User: The target is the HTH-type transcriptional regulator YesS from Filibacter tadaridae: MVRVRLTSILAQIRRYMTAKSLKMDALEQSYHALFEDTIREPVMYQILQGFISFSAQLLSTSKELSPIGRTLEEKARELIESNYWDPTWNLTACADQLKVHKSTLSRKFSKESAVSFRDALLNVRIREAKRLLSETDIPLTEVSRLTGFTYPTYFSAKFKKSTGFTPFEYRQS

The starting binder is a nanobody: DVQLVESGGGLVQPGGSLRLSCAASESIAKFYIMAWYRQGPGEQRELVAVILIGDITYYADSVKGRFTISRDNAKNMVYLLMSNLRPEDTAVYYCNRGKRGPWGQGTQVTVSS

Predicted complex (target, then binder):
Amino acid sequence: MVRVRLTSILAQIRRYMTAKSLKMDALEQSYHALFEDTIREPVMYQILQGFISFSAQLLSTSKELSPIGRTLEEKARELIESNYWDPTWNLTACADQLKVHKSTLSRKFSKESAVSFRDALLNVRIREAKRLLSETDIPLTEVSRLTGFTYPTYFSAKFKKSTGFTPFEYRQS
Amino acid sequence: DVQLVESGGGLVQPGGSLRLSCAASESIAKFYIMAWYRQGPGEQRELVAVILIGDITYYADSVKGRFTISRDNAKNMVYLLMSNLRPEDTAVYYCNRGKRGPWGQGTQVTVSS
Repeated sequence: MVRVRLTSILAQIRRYMTAKSLKMDALEQSYHALFEDTIREPVMYQILQGFISFSAQLLSTSKELSPIGRTLEEKARELIESNYWDPTWNLTACADQLKVHKSTLSRKFSKESAVSFRDALLNVRIREAKRLLSETDIPLTEVSRLTGFTYPTYFSAKFKKSTGFTPFEYRQS
Repeated sequence: DVQLVESGGGLVQPGGSLRLSCAASESIAKFYIMAWYRQGPGEQRELVAVILIGDITYYADSVKGRFTISRDNAKNMVYLLMSNLRPEDTAVYYCNRGKRGPWGQGTQVTVSS
């Protein structure tokens, strides 16, 4: 029966909460309410919405209880999001802002991220270029400049390598 | 759904200034792109200025150095400050979140001696 399978899922959620030491009063109250609804609520859609809502709460609570602070990689990614538009901004500038040596940032970023800092910056620049190409009529040379590429030809080459299309072709599609 | 309402247009002499406003019915803080467009008599609508979520700006060559786009996330407003206005700036000005509709009524700017 669907209710029996849902109660089995609740038991696994409880096992996860115990393993992660998630003992907040609000979370416990929400778990009990979900359990009661799973057993007694006649409308399956409402039960499933309850699971979705609780899963979101559980994930949010788990993130709030994570060890103190953001990692060096996470801080660097936030700075990439704020500075990708500046063609002079690079690993050295990021390391200076974070008050670490660039070799330390490079090593820890690669370890924590599975990609290099340079590739992470390029990926954000290409992501934003896609957005400008699809959502605006900004000329292609300006898309290059607004996304941190000094030279339009280099931008076009990197964009094509990343997306399979030139910026012009991408805008046409 | 977000409503965008343009205002601040009017009649101004060449060399004059106007500030256009775009009021949003909800928060604009998460909008990646806000733009001003204009459409002159018998012409197609053209892009005038763009402001991105990081406050990075773009201006059409015809207005660069004379127009300034800005936004106030607390007031849910986007502004276009137009200075040193010329007769060719005469148009209906539209605020939008990109190049696709729907388009509002716009605000008329008329520059004449």

Where do they meet?

Expert: The site spans target helices and loops. Numbering runs sequentially along each chain, without an antibody scheme. The binder's framework Leu47 and CDR2 residues Val50 and Tyr58 surround target Ile138, while binder Ile33 in CDR1 and Lys99 in CDR3 meet target Glu135 and Thr136. All structures and outcomes here are model predictions, untested by experiment.

User: Each trial mutates the working design, meaning the best binder so far. Characterise the binding outcome of Y32H, Y58N and G98Y together.

Expert: Greatly impaired binding is predicted. Binder Tyr32 originally rests against target Arg131, and Tyr58 against target Ile138, Pro139 and Glu142, while Gly98 grazes target Glu135. The variant has no reliable placement, so the loss cannot be traced to one mutation.

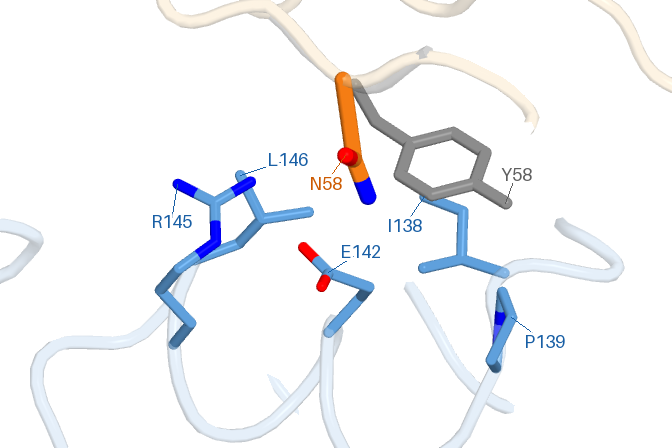
Y58N overlaid on the earlier pose, with the old side chain gray, the new one orange and target residues, including Ile138, Pro139 and Glu142, blue. Throughout, dashed lines are the polar contacts of just the one model drawn; the text goes by what most predictions agree on, which may be fewer bonds.

User: Report the expected outcome of L52F with G98Y.

Expert: Likely much impaired relative to the working design. Binder Leu52 starts against target Leu132. Both mutations add bulk, so crowding is plausible, but the variant's position is too uncertain to confirm it.

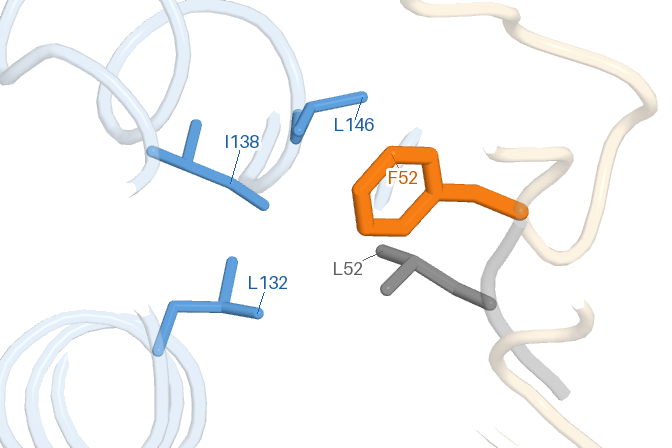
L52F beside target Leu132, Ile138 and Leu146.

User: Does the variant with Y58I and K99Y bind less well?

Expert: Yes, far less well in the predictions, with no dependable pose. Binder Lys99 normally makes a backbone-to-backbone hydrogen bond with target Glu135 and a salt bridge with Asp137, despite the target's positive Arg171 nearby. Its charge and the Tyr58 ring disappear together, so either could matter.

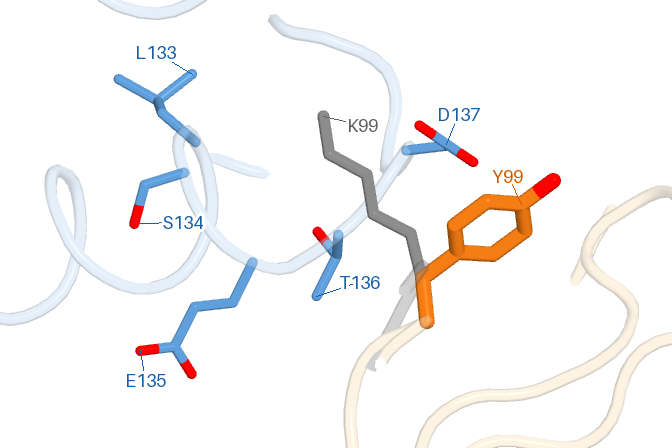
K99Y overlaid on the earlier pose, near target Glu135, Thr136 and Asp137.

User: Is V50Y with G98K likely to strengthen binding?

Expert: No, it probably weakens it severely. Binder Val50 sits against target Ile138, where tyrosine may not fit, and lysine adds length and charge where glycine had no side chain. No trustworthy pose emerges to separate these possibilities.

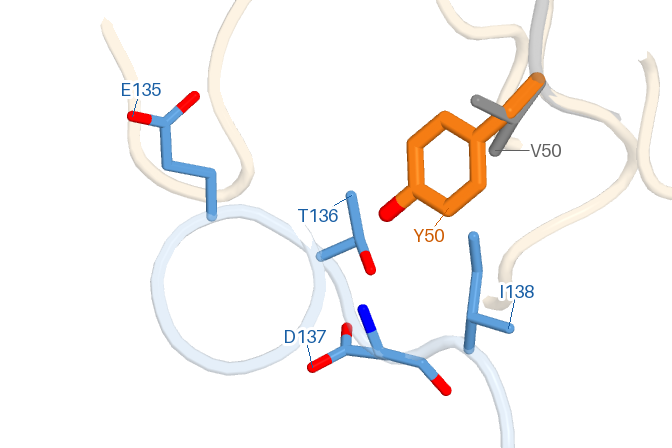
V50Y overlaid on the earlier pose, near target Asp137 and Ile138.

User: Characterise the outcome of Y32P with K99G.

Expert: Impaired binding is predicted. The side chains that meet target Arg131 and Asp137 are replaced, and the new contacts are uncertain. Proline restricts a backbone and glycine loosens it, so the loops may also change shape.

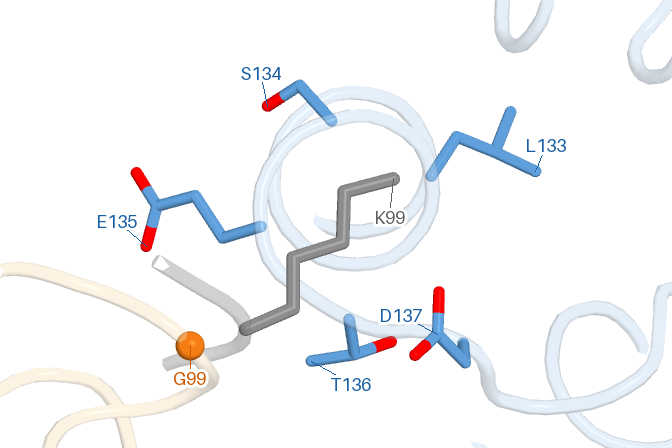
K99G overlaid on the earlier pose, near target Glu135 and Asp137.

User: Report the expected outcome of I56D, Y58M and K99L.

Expert: Likely much impaired, with no settled placement. Binder Ile56 lies against target Trp85, a ring that charged aspartate may suit poorly. The same trial removes the binder's ring at target Pro139 and its charge at Asp137, leaving the cause open.

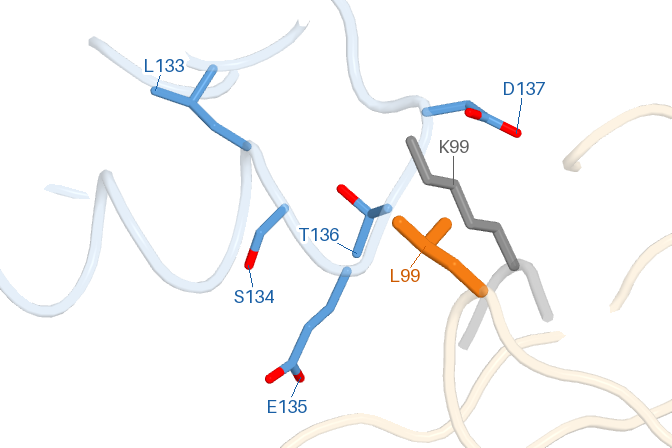
K99L overlaid on the earlier pose, near target Glu135 and Asp137.

User: Does I56F alone bind less well than the working design?

Expert: Yes, it is predicted to bind less well. Phenylalanine keeps a hydrophobic group available for target Trp85, yet the variant cannot be placed reliably. Shape or size may matter more here than hydrophobicity.

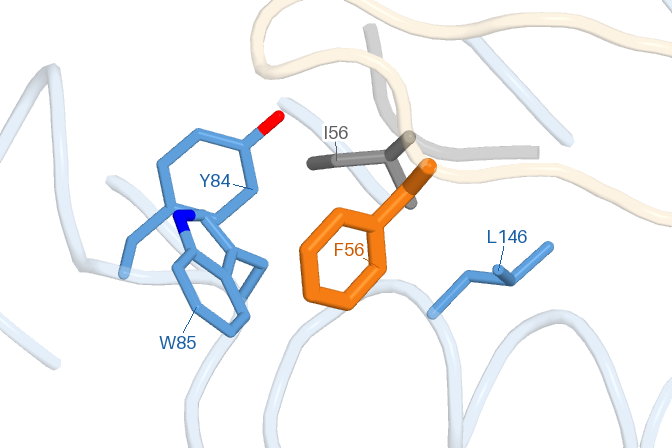
I56F beside target Tyr84, Trp85 and Leu146.

User: Is Y32R with Y58E likely to strengthen binding?

Expert: No, much weaker binding is expected. In the old arrangement, arginine would face target Arg131 and glutamate would face target Glu142. Repulsion between like charges is a reasonable inference, though the new arrangement is unresolved.

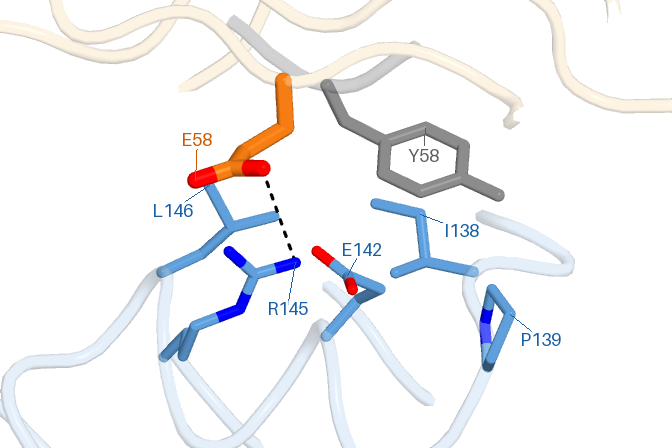
Y58E beside target Ile138, Pro139 and Glu142.

User: Characterise the outcome of T57D.

Expert: Impaired binding is predicted. Binder Thr57 only brushes target Arg145 and Leu146, whereas Asp57 hydrogen-bonds to Arg145 through its backbone. The binder shifts, bringing Ile33 against target Leu132 and Ile56 against target Leu146, while Lys99 loses its packing against target Asp137. These mixed changes do not clearly explain the decline.

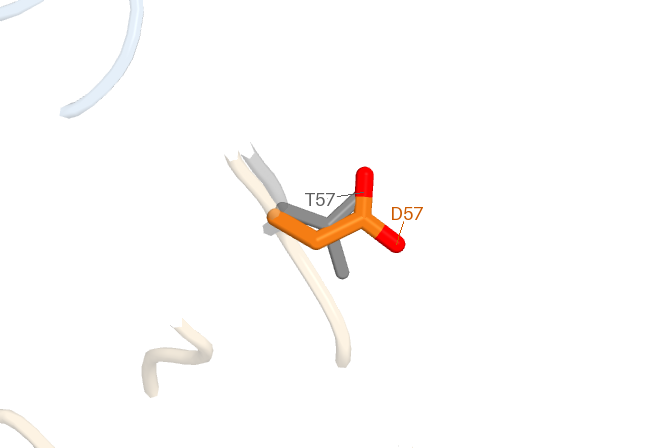
T57D, with the old binder overlaid on the new pose.

User: Report the expected outcome of Y32L with K99L.

Expert: Likely far worse than the working design, and without a clear pose. Leucine offers neither tyrosine's ring to target Arg131 nor lysine's charge to target Asp137. This charged patch may be a poor home for aliphatic replacements.

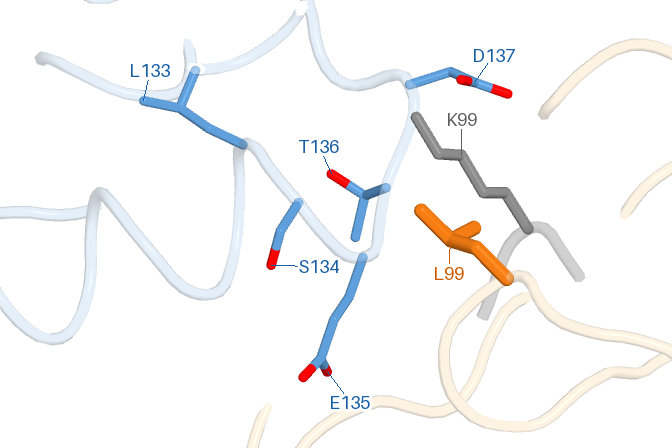
K99L overlaid on the earlier pose, along target Leu133 to Asp137.

User: Does the variant with Y32N, I33L and R100H bind less well?

Expert: No, it is predicted to bind better, and it becomes the working design. Binder Asn32 hydrogen-bonds to target Glu128, replacing tyrosine's contact with Arg131. Leu33 keeps target Thr136 but loses Glu135. Where binder Arg100 had no steady partner, His100 hydrogen-bonds to target Glu135 and the backbone of Ser134.

The pose shifts, bringing binder Leu52 and Ile56 against target Leu146, and Ile53 against target Tyr84. Binder Lys99 loses packing against target Asp137 but escapes Arg171. The new hydrogen bonds plausibly help, though no mutation is isolated.

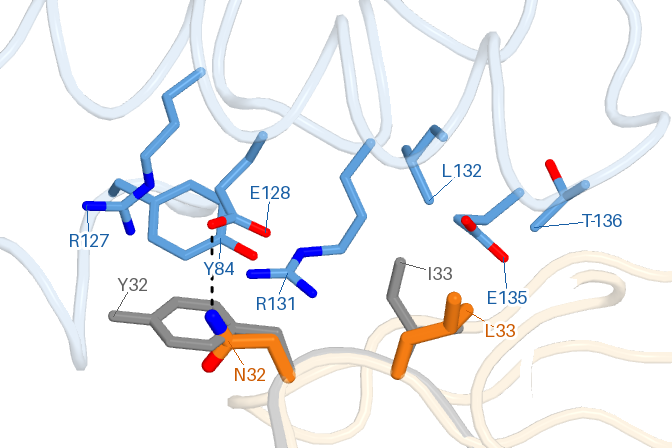
I33L and Y32N near target Glu128, Arg131 and Thr136, with the old binder overlaid on the new pose.

User: Is M34L likely to strengthen binding?

Expert: Yes, stronger binding is predicted, and the mutation is kept. Neither methionine nor leucine here steadily touches the target, but neighbouring binder Leu33 gains contact with target Arg131 and Glu135. The effect may be indirect, through how CDR1 sits.

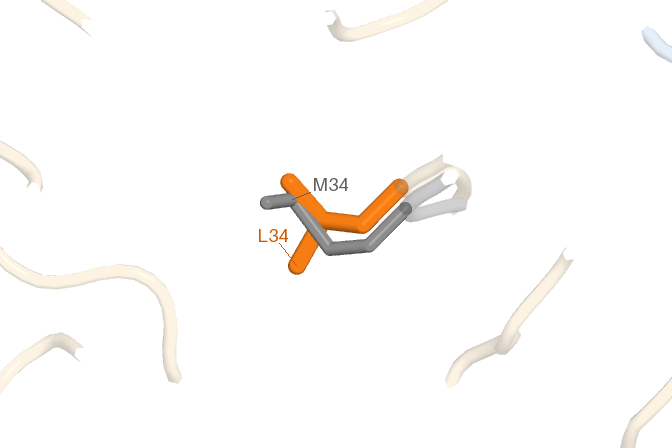
A close view of M34L in the binder.

User: Characterise the outcome of L52T with I56Q.

Expert: Improved binding is predicted, so both join the working design. Binder Leu52 touched target Leu132 and Leu146, while Thr52 only skims Leu146. Gln56 keeps target Trp85 but gives up Leu146, and binder Leu33 now reaches target Leu132. The binder also loses the Lys99 salt bridge and the His100 bond to target Ser134. Contacts alone do not explain the gain.

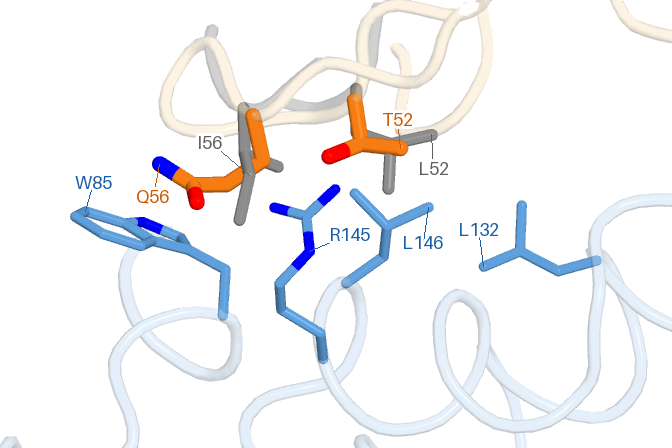
I56Q and L52T beside target Trp85, Leu132 and Leu146.

User: Report the expected outcome of Q56F with T57I.

Expert: Likely much impaired, with no reliable placement. In the working design, Gln56 lies against target Trp85 and the Thr57 backbone bonds to target Arg145. The result echoes I56F, although T57I could contribute too.

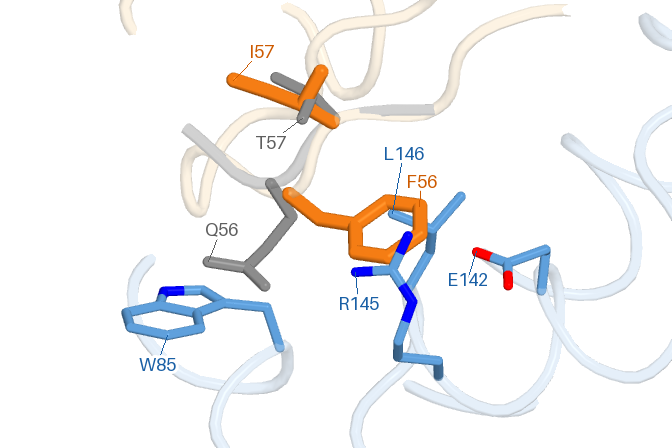
Q56F and T57I overlaid on the earlier pose, near target Trp85 and Arg145.

User: Does K99L alone bind less well?

Expert: Yes, far less well by prediction. Leu99 still touches target Glu135 but loses lysine's backbone hydrogen bonds to it, and binder Leu33 leaves target Arg131, Glu135 and Thr136. New contacts with target Tyr84, Arg145 and Leu146 do not compensate. The salt bridge was already absent, so lysine may matter by supporting the backbone's position.

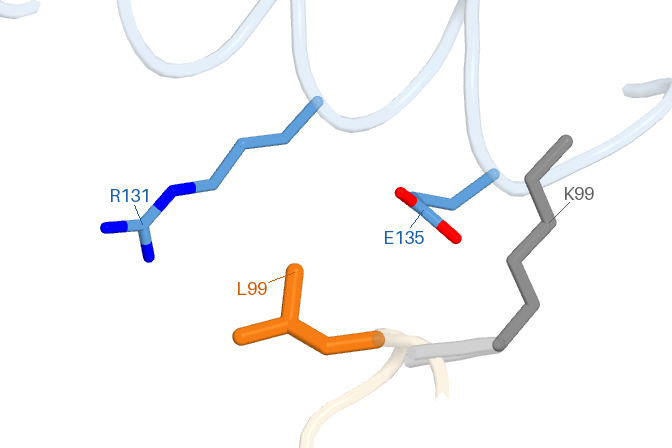
K99L near target Arg131 and Glu135, with the old binder overlaid on the new pose.

User: Is Y58K likely to strengthen binding?

Expert: No, it is predicted to weaken it sharply, leaving the pose uncertain. This trial isolates binder Tyr58, whose broad ring covers target Ile138, Pro139 and Glu142. Lysine could in principle pair with the glutamate, but probably cannot replace that surface.

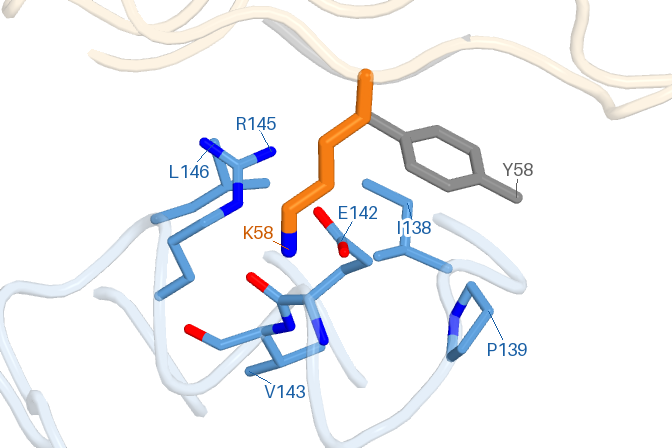
Y58K overlaid on the earlier pose, near target Ile138, Pro139 and Glu142.

User: Characterise the outcome of Q56Y, Y58R and H100Y.

Expert: Greatly impaired binding is expected. The mutations put a ring beside target Trp85, remove the ring at Ile138 and replace the histidine bonded to Glu135. Any could hurt, and no dependable structure distinguishes them.

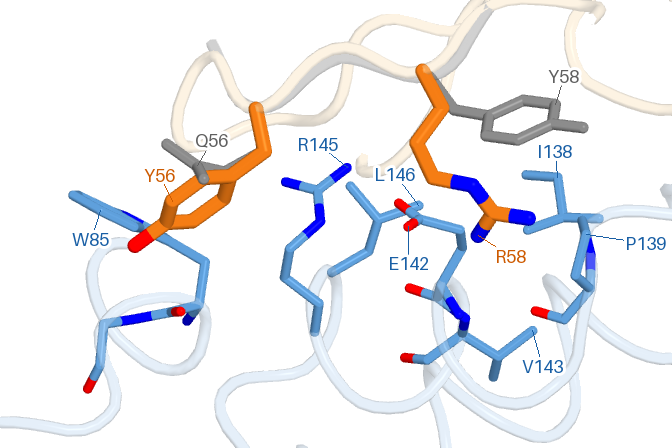
Y58R and Q56Y overlaid on the earlier pose, near target Trp85, Ile138 and Glu142.

User: Report the expected outcome of N32L with G54M.

Expert: Likely much impaired relative to the working design. Leu32 trades the hydrogen bond to target Glu128 for contact with Arg131. Met54 reaches target Ser82, Tyr84 and Trp85, where glycine merely grazed Trp85. Binder Gln56 gains target Leu146 and Lys99 regains its salt bridge, but Leu33 loses target Arg131, Leu132 and Glu135. The added contacts apparently cannot offset the disruption around CDR1.

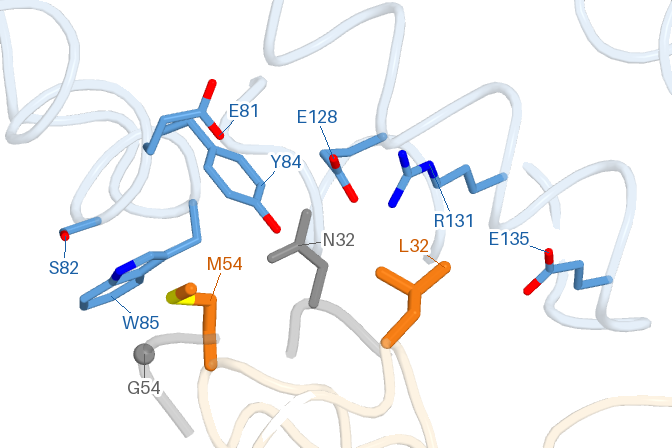
N32L and G54M beside target Tyr84, Trp85, Glu128 and Arg131.

User: Which design is best overall?

Expert: The one carrying Y32N, I33L, M34L, L52T, I56Q and R100H. It is predicted to bind far better than the start, with a confidently modelled interface.

Its sequence is: DVQLVESGGGLVQPGGSLRLSCAASESIAKFNLLAWYRQGPGEQRELVAVITIGDQTYYADSVKGRFTISRDNAKNMVYLLMSNLRPEDTAVYYCNRGKHGPWGQGTQVTVSS

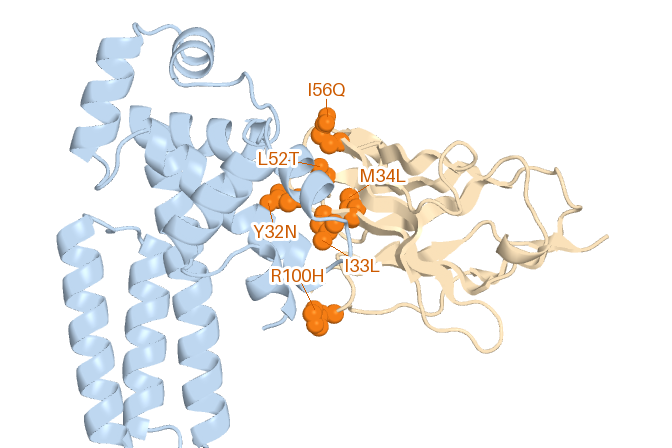
The final complex, with the target pale blue, the binder pale orange and the side chains that differ from the start as orange spheres.

User: What does this target want from a binder?

Expert: The predictions favor hydrophobic cover over target Ile138, supplied by binder Leu47, Val50 and the Tyr58 ring. They also favor hydrogen bonds around target Glu135, from binder Tyr37, His100 and the backbone of Lys99. Lysine at 99 and tyrosine at 58 each have support from a single mutation.

In CDR1, the favored combination is small, polar Asn32 facing target Glu128, aliphatic Leu33 across target Arg131, Leu132, Glu135 and Thr136, and Leu34 next door. In CDR2, it is compact Thr52, Ile53 against target Tyr84, Gln56 against target Trp85 and Thr57 offering its backbone to target Arg145. Among the retained mutations, only M34L is shown to help on its own.

The predictions argue against replacing binder Tyr58 or Lys99, and against an aromatic ring at 56 or aspartate at 57. Bulky residues at 50, 52, 54 or 98 and leucine at 32 also fare poorly, though only tested alongside other mutations. Extra contacts, even a salt bridge, do not by themselves mean better predicted binding.